Client: The target is RimP, a ribosome maturation factor from an Actinomycetota bacterium. The site is an exposed strand, the helix beside it and nearby loops.

Target sequence: MRGASMSDKNLAVVQQIVTPIAAALNLDVEDIEIRKTGNRQLVRIILDKDGGIAMDEVAAATRAISDALDEVTELAAPFTLEVTSPGVDRPMTLPRHWRRNIGRLVRIELANSAPVEGRIIAATDAGVTLQVKQAQREFALTQISRAIVQVEFNRPSEVADGH

Starting binder, 63 residues: SREEVERLLKEILEAAKDYYGDDYEIEQSYEVEDGKLWVYLAVRKKGSDDSEQQYISIAIRLR

Computed backbone of the complex, before any changes:
């Protein structure tokens, strides 16, 4: 039995189930991972949305996904479902991660300089542009050792907009 | 069973503490419903007084 082949098949099935559920809840699927240890499986899903995902949204997504996965015969062995928001240190390692956070305030750590805080205004495959006070500064993604999106309280909750 | 739920809750909390380390606070709550254990974790860095948290929701079939 090829463990990687079985994991690839299960991943495709989980992705097919999760993608439309997340879309219906206006959530983006950041990552799906399946890990196997012996006879147990972990299905891990990272969800986010522009402006940040709330706890109630994570819980609602978990219930919908869990119910849908109960009907999948390929996952007959016991599994654990984990649905998470991105961490407090949101890992922004790819250009698409930075593009998703355009408009947000970020604090970045640089290998050989003091940390910089600025608003993300552009992201390309070559790097990111931050508005730092009244100036724009560009950074290659390779210069950034850590990036932490900052919490802001300037906008209303999307939950209130639902009714 | 109650013993299985208690074991799972302990294992989940210990794994989270091991992963995040001493710099983080972890709040755990749970529900048992529909033959499943639903576990909720809120993770916050110690010394941070903001509302920034990571939320983790875990579903486990009991049987």
């Amino acid at each position: 039995m090829r463990g990687a082949s079985m994991s690839d098949k299960n991943l495709a099935v989980v992705q097919q189930i999760v993608t439309p559920i997340a879309a219906a809840l206006n959530l983006d699927v950041e990552d799906i991972e399946i890990r196997k240890t012996g006879n147990r499986q972990l299905v891990r899903i990272i969800l986010d949305k522009d402006g940040g995902i709330a706890m109630d949204e994570v819980a609602a997504a978990t219930r919908a996904i869990s119910d849908a996965l109960d009907e999948v015969t390929e996952l007959a062995a016991p599994f654990t479902l984990e649905v998470t928001s991105p961490g407090v240190d949101r890992p922004m390692t790819l250009p698409r991660h930075w593009r998703r956070n355009i408009g947000r305030l970020v604090r970045i750590e640089l290998a050989n300089s003091a940390p910089v805080e600025g608003r993300i205004i552009a992201a390309t495959d070559a790097g990111v542009t931050l508005q730092v006070k009244q100036a724009q500064r560009e950074f290659a993604l390779t210069q950034i050792s850590r990036a932490i999106v900052q919490v802001e309280f300037n906008r209303p909750s999307e939950v209130a907009d639902g009714h | 069973s109650r013993e299985e739920v208690e074991r799972l809750l302990k294992e989940i909390l210990e794994a989270a503490k091991d992963y995040y380390g001493d710099d983080y606070e972890i709040e755990q709550s749970y529900e048992v419903e529909d033959g499943k254990l639903w576990v909720y974790l809120a993770v916050r860095k110690k010394g941070s007084d903001d509302s920034e948290q990571q939320y983790i929701s875990i579903a486990i079939r009991l049987r």

Consultant: Every structure and outcome here is a computed estimate, and none has been measured. Each round makes substitutions in the incumbent, the best binder so far.

Client: How does K45S + E52A + Y55W + S57R fare?

Consultant: Predicted affinity decreases sharply. The binder's S57, on its third strand, hydrogen-bonds to the target's T62. Arginine loses that bond and brings positive charge near the target's R63, a plausible source of strain. W55 keeps the target's M55 but loses A54, A52 leaves the target's V88, and the binder shifts.

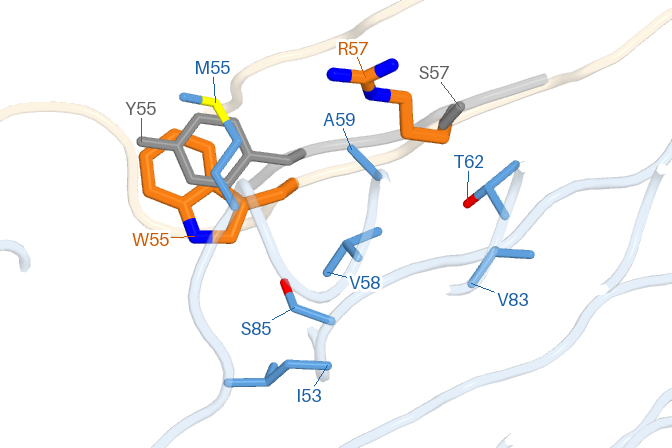
Y55W and S57R near the target's M55, T62 and V83, with old side chains gray, new ones orange and target residues blue. Each close-up shows one of several predicted models, with close polar atoms joined by dashes; only those that persist from model to model count as bonds in the text.

Client: What about E31W + K36Y + E52M?

Consultant: It scores below the incumbent. The binder's E31 forms a salt bridge with the target's R63, and its K36 with D67 and D70. Tryptophan and tyrosine give these up, leaving a hydrogen bond to D70, while M52 only grazes the target's V88. Poorer charge pairing along the helix may contribute.

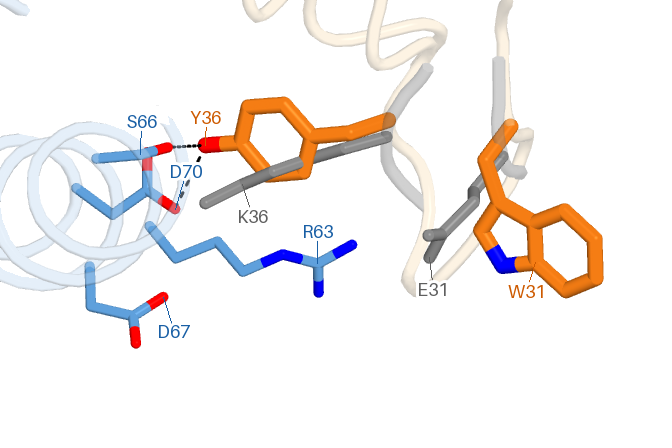
K36Y and E31W beside the target's R63, S66, D67 and D70.

Client: And E52G + I56D + I58L + R61H?

Consultant: Predicted affinity decreases. The binder's I56 lies against the target's E82 and T84; aspartate bonds to T84 but probably repels E82. L58 preserves the contact with E82. H61 trades a salt bridge with the target's D70 for hydrogen bonds and packing, and G52 loses the target's V88.

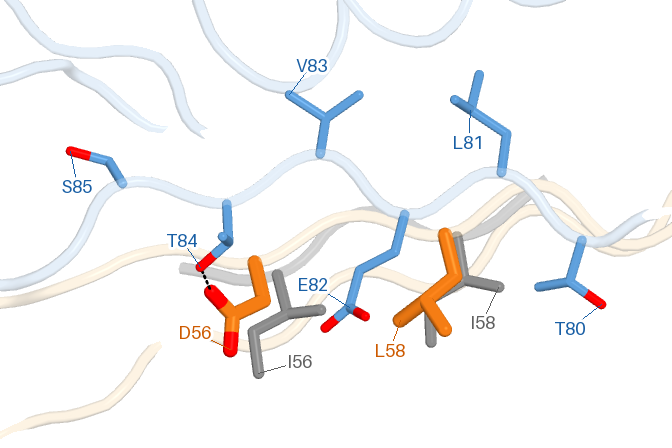
I56D and I58L along the target's T80 to S85.

Client: What does Y24V + K36V + Y55F do?

Consultant: It scores level with the incumbent, which stays. F55 retains tyrosine's packing on the target's A54 and M55 and adds I53, so the hydroxyl seems dispensable. V24 loses the target's V88, though the binder's K45 now reaches it. V36 drops every steady contact lysine had, suggesting those salt bridges are not essential.

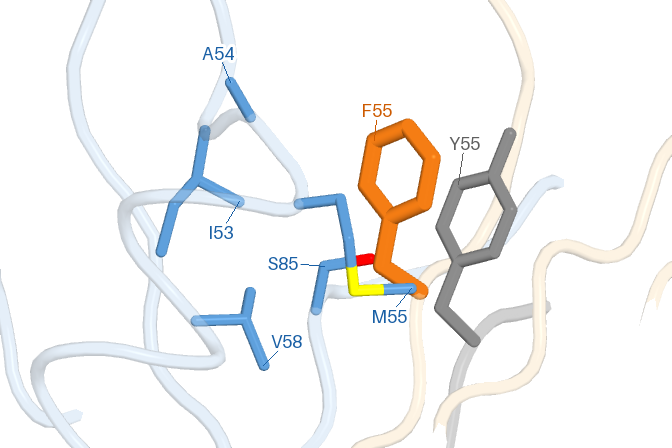
Y55F near the target's I53, A54 and M55.

Client: How about K36H + Y40W + S57H?

Consultant: The variant scores below the incumbent. H36 keeps only a hydrogen bond to the target's D70. W40 exchanges a hydrogen bond to the target's R63 for packing on its M55, V58 and A59. H57 still bonds to the target's T62, so if it hurts, bulk is the likelier reason.

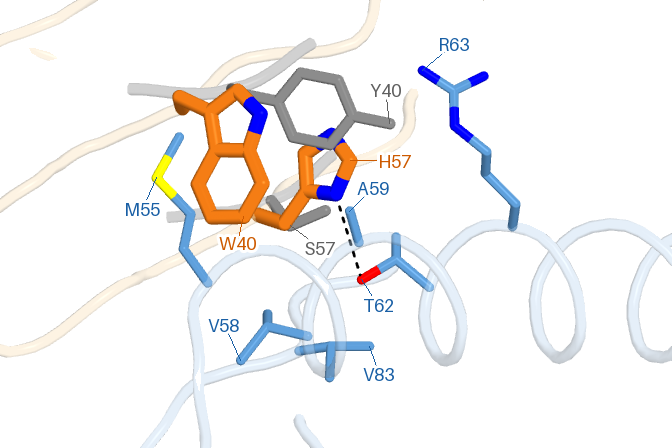
S57H and Y40W against the target's M55, A59, T62 and R63.

Client: What happens with E52D + Y55K + A59Q?

Consultant: Predicted affinity is essentially unchanged. Lysine's long carbon chain takes over the ring's packing on the target's A54 and M55, and it adds a hydrogen bond to the I53 backbone. Q59 reaches the target's S66. However, D52 has less contact with the target's V88, and the binder's K36 loses D67. Gains and losses may cancel.

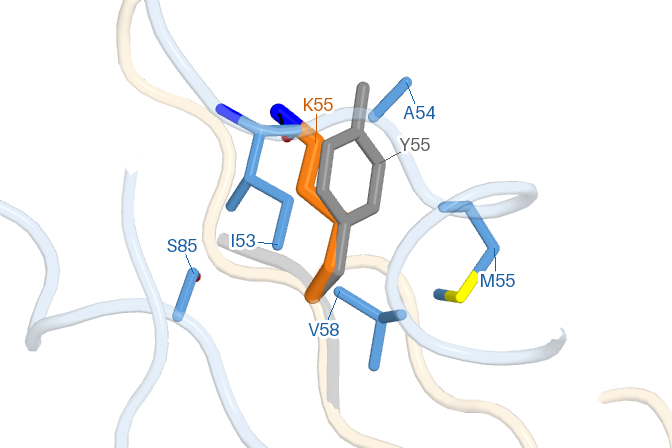
Y55K near the target's I53, A54 and M55, with the old binder laid onto the new pose.

Client: And E33I + Q53E + S57P?

Consultant: Predicted affinity decreases steeply, with no reliable model of the complex. The binder's S57 pairs its backbone with the target's V83, and proline lacks the amide hydrogen for such pairing. Isoleucine also cannot replace E33's salt bridge to the target's R63. Both are plausible causes.

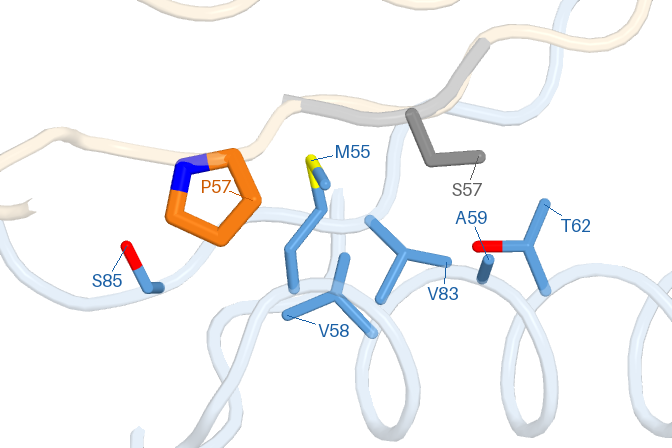
S57P by the target's T62 and V83, with the variant laid onto the earlier pose.

Client: Where does K36S + Q53N + I58E land?

Consultant: Below the incumbent in predicted affinity. The binder's I58 rests on the target's E82, and glutamate there puts two negative charges together, much as aspartate at 56 does. S36 loses its hold on the target's helix, while N53, like the glutamine, just brushes the target's S85.

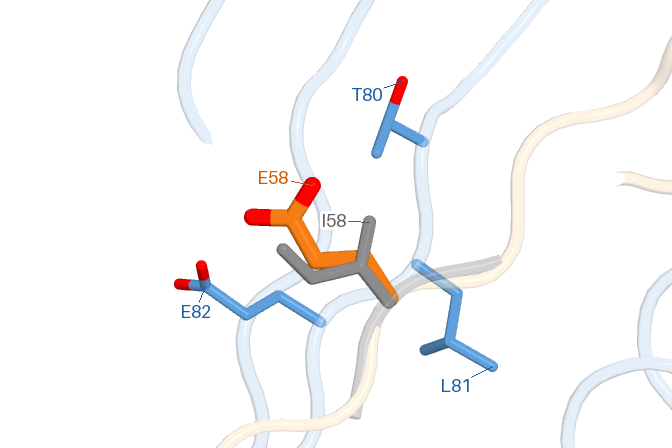
I58E beside the target's E82, with the old binder laid onto the new pose.

Client: What of V43W + I56Y + S57H?

Consultant: It scores far below the incumbent and yields no dependable pose. The binder's V43 has no steady target contact, so tryptophan might disturb the binder itself. Larger rings at 56 and 57 could crowd the target's E82, T84 and T62, but that is conjecture.

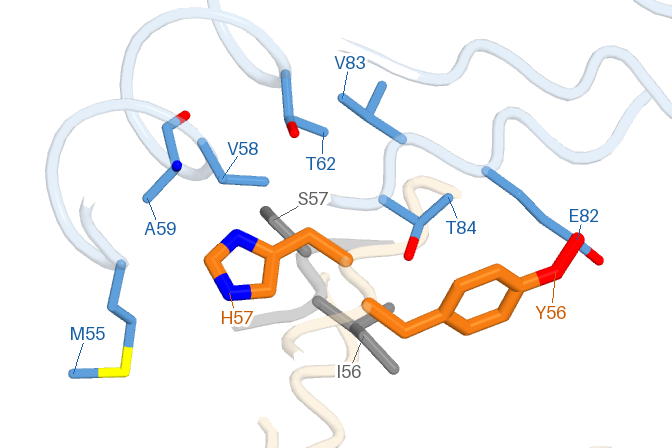
S57H and I56Y near the target's T62, E82, V83 and T84.

Client: How does E52T + Q53N + S57W do?

Consultant: Predicted affinity decreases greatly, and the binder's placement is uncertain. Two substitutions fall in the loop near the target's S85 and V88. I suspect the third, since tryptophan must fit where little serine sits between the target's T62 and V83.

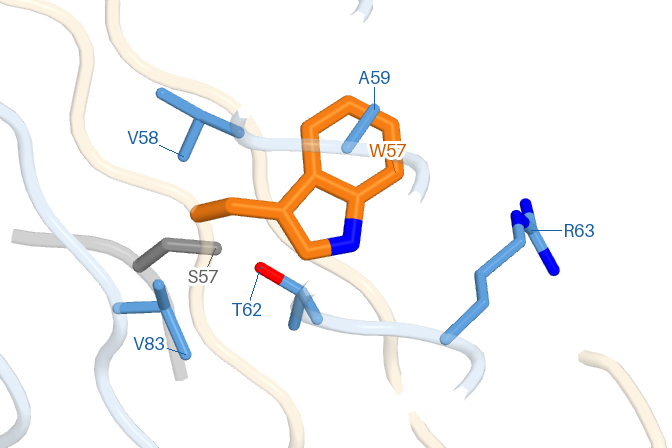
S57W among the target's V58, T62 and V83.

Client: And K36H + S57R + I58R?

Consultant: This scores well below the incumbent, again without a trustworthy complex. Arginine at 58 could in principle pair with the target's E82, but nothing shows that it does. Arginine at 57 would bring bulk against the target's T62 and like charge near R63.

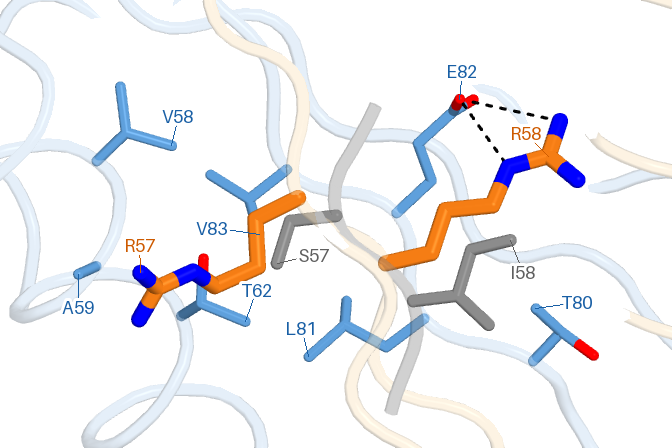
S57R and I58R near the target's T62, E82 and V83.

Client: What comes of Y24I + W38D + S57K + I58Y?

Consultant: A large decrease in predicted affinity, with no convincing pose. The binder's W38 covers the target's T62, R63 and S66, a surface aspartate is too small to span. Lysine puts another long, charged chain at 57. With four substitutions, blame cannot be divided.

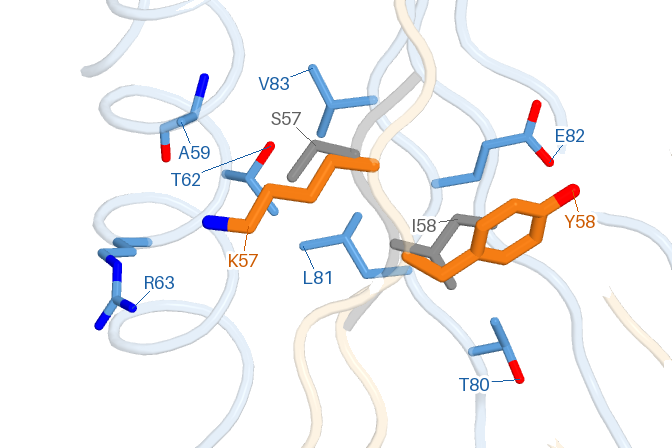
S57K and I58Y near the target's T62 and E82, with the variant laid onto the earlier pose.

Client: How about A42I + S48A + S57A?

Consultant: Predicted affinity increases, and this becomes the incumbent. The binder's A57 gives up the hydrogen bond to the target's T62 but keeps the packing there and the backbone pairing with V83. Small size therefore seems to matter more than the hydroxyl. I42 newly grazes the target's M55, and A48 makes no steady contact. All three carry forward, with credit unresolved.

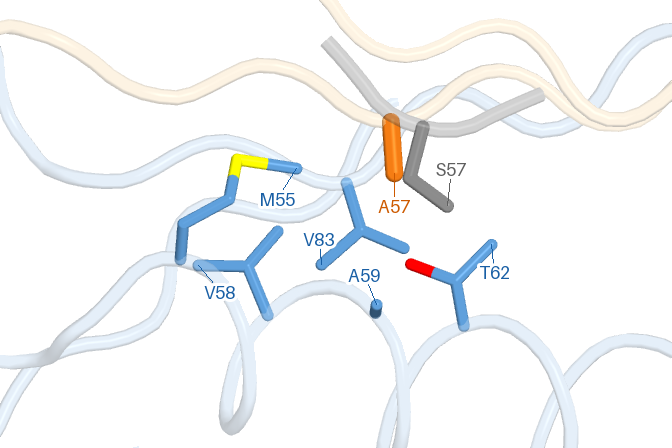
S57A beside the target's T62 and V83.

Client: What does K36R + L41T + A57N + R61Q do?

Consultant: It scores far below the new incumbent. R36 preserves both salt bridges, but Q61 loses its own to the target's D70. N57 presses on the target's V58 as well as T62, and T41 loses a light touch on M55. The pose shifts and the binder's Y40 leaves the target's M55 and A59, consistent with crowding at 57.

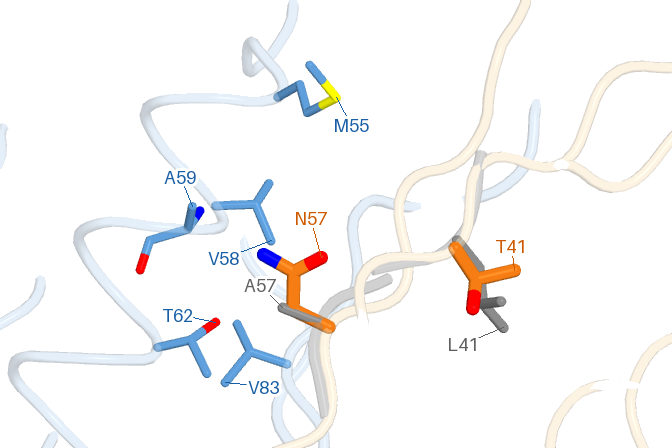
A57N and L41T near the target's M55, V58 and T62, with the old binder laid onto the new pose.

Client: And D18T + L41M + I60V?

Consultant: Predicted affinity holds about steady, so none is kept. T18, in the binder's helix, loses a salt bridge to the target's R96, apparently at little cost. M41 and V60 stay hydrophobic and, like their predecessors, only skim the target's M55 and T80, respectively.

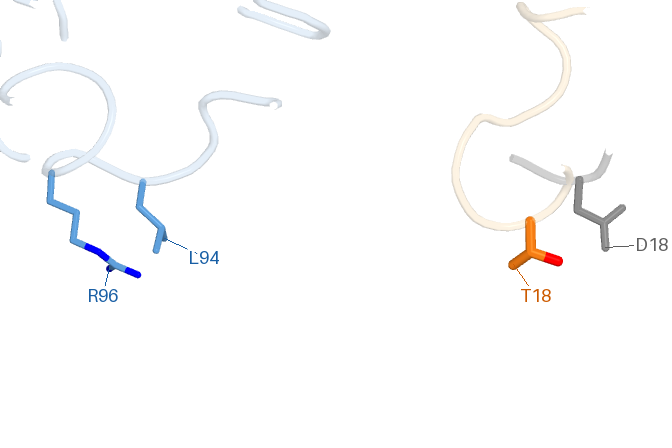
D18T near the target's L94 and R96.

Client: What about D18E + L41P + A59F?

Consultant: Predicted affinity decreases substantially. E18 loses the bridge to the target's R96, and proline may distort the binder's second strand. F59 adds packing on the target's S66, F79 and L81, but the binder's W38 loses T62 and S66, and its K36 loses S66. The ring may be displacing its neighbors.

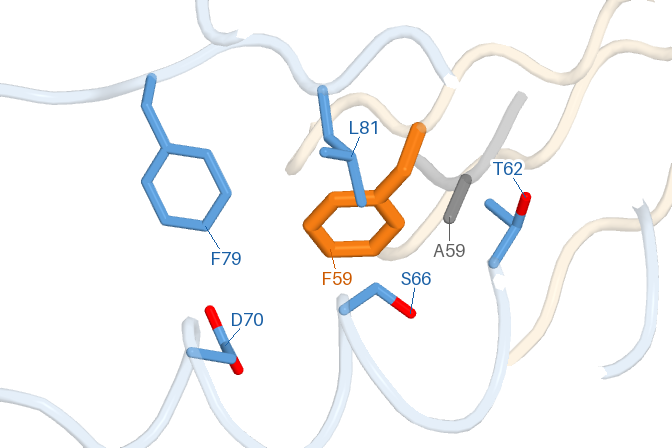
A59F among the target's S66, F79 and L81.

Client: How does W38F + D49P + E52F + Y55K fare?

Consultant: It scores above the incumbent and replaces it, with all four kept. Where the incumbent's E52 has no steady contact, F52 lays a hydrophobic ring on the target's G87 and V88. F38 still covers the target's T62, R63 and S66, and P49 has no steady partner. K55 again bonds to the target's I53 backbone. It also appears in a neutral round, so its share of the gain is uncertain.

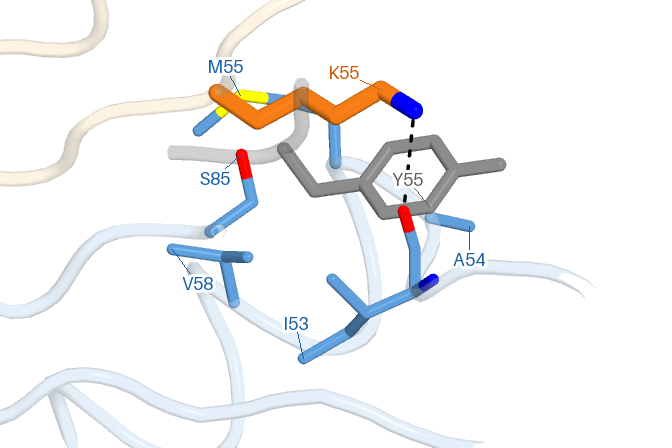
Y55K beside the target's I53, A54, M55 and S85.

Client: And Y19W + L41S + A59I?

Consultant: Predicted affinity decreases heavily. The incumbent's Y19 bonds to the target's V149 backbone and lies against V149 and V151; tryptophan keeps none of this. S41 loses leucine's packing on the target's F153. I59 reaches the target's T62, but the pose shifts, the binder's F38 loses T62 and S66, and its F52 loses V88.

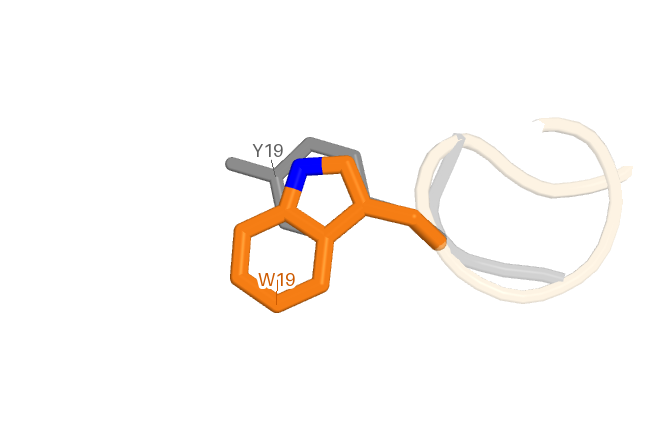
Y19W with the old binder laid onto the new pose and no target residue near enough to draw.

Client: Which design is best overall?

Consultant: The one combining A42I + S48A + S57A with W38F + D49P + E52F + Y55K. It scores far above the start, with a confidently predicted interface.

Final binder: SREEVERLLKEILEAAKDYYGDDYEIEQSYEVEDGKLFVYLIVRKKGAPDSFQQKIAIAIRLR

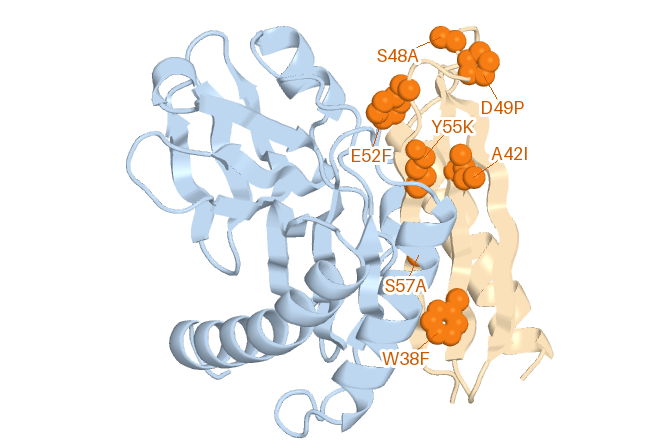
The final complex, with the target pale blue, the binder pale orange and side chains that differ from the start as orange spheres.

Client: So what does this target want?

Consultant: The predictions favor a strand whose backbone, at binder positions 55, 57 and 59, pairs with the target's S85, V83 and L81. Position 57 does best small, as alanine; every variant with something larger than serine there scores below its incumbent. Alanine also suits 59, where glutamine seems tolerated but bulky hydrophobes accompany large losses. Position 55 accepts lysine, tyrosine or phenylalanine against the target's A54 and M55.

Around that strand, the models favor aromatics at binder 38 and 40 on the target's helix, phenylalanine at 52 on its V88, tyrosine at 19 on its V149 and V151, and hydrophobes at 41 and 58 on its F153. The binder's E31, K36 and R61 complement the helix's charges, though K36 appears replaceable. The predictions argue against acids at 56 or 58 near the target's E82, proline within the strands and, most consistently, bulk at 57.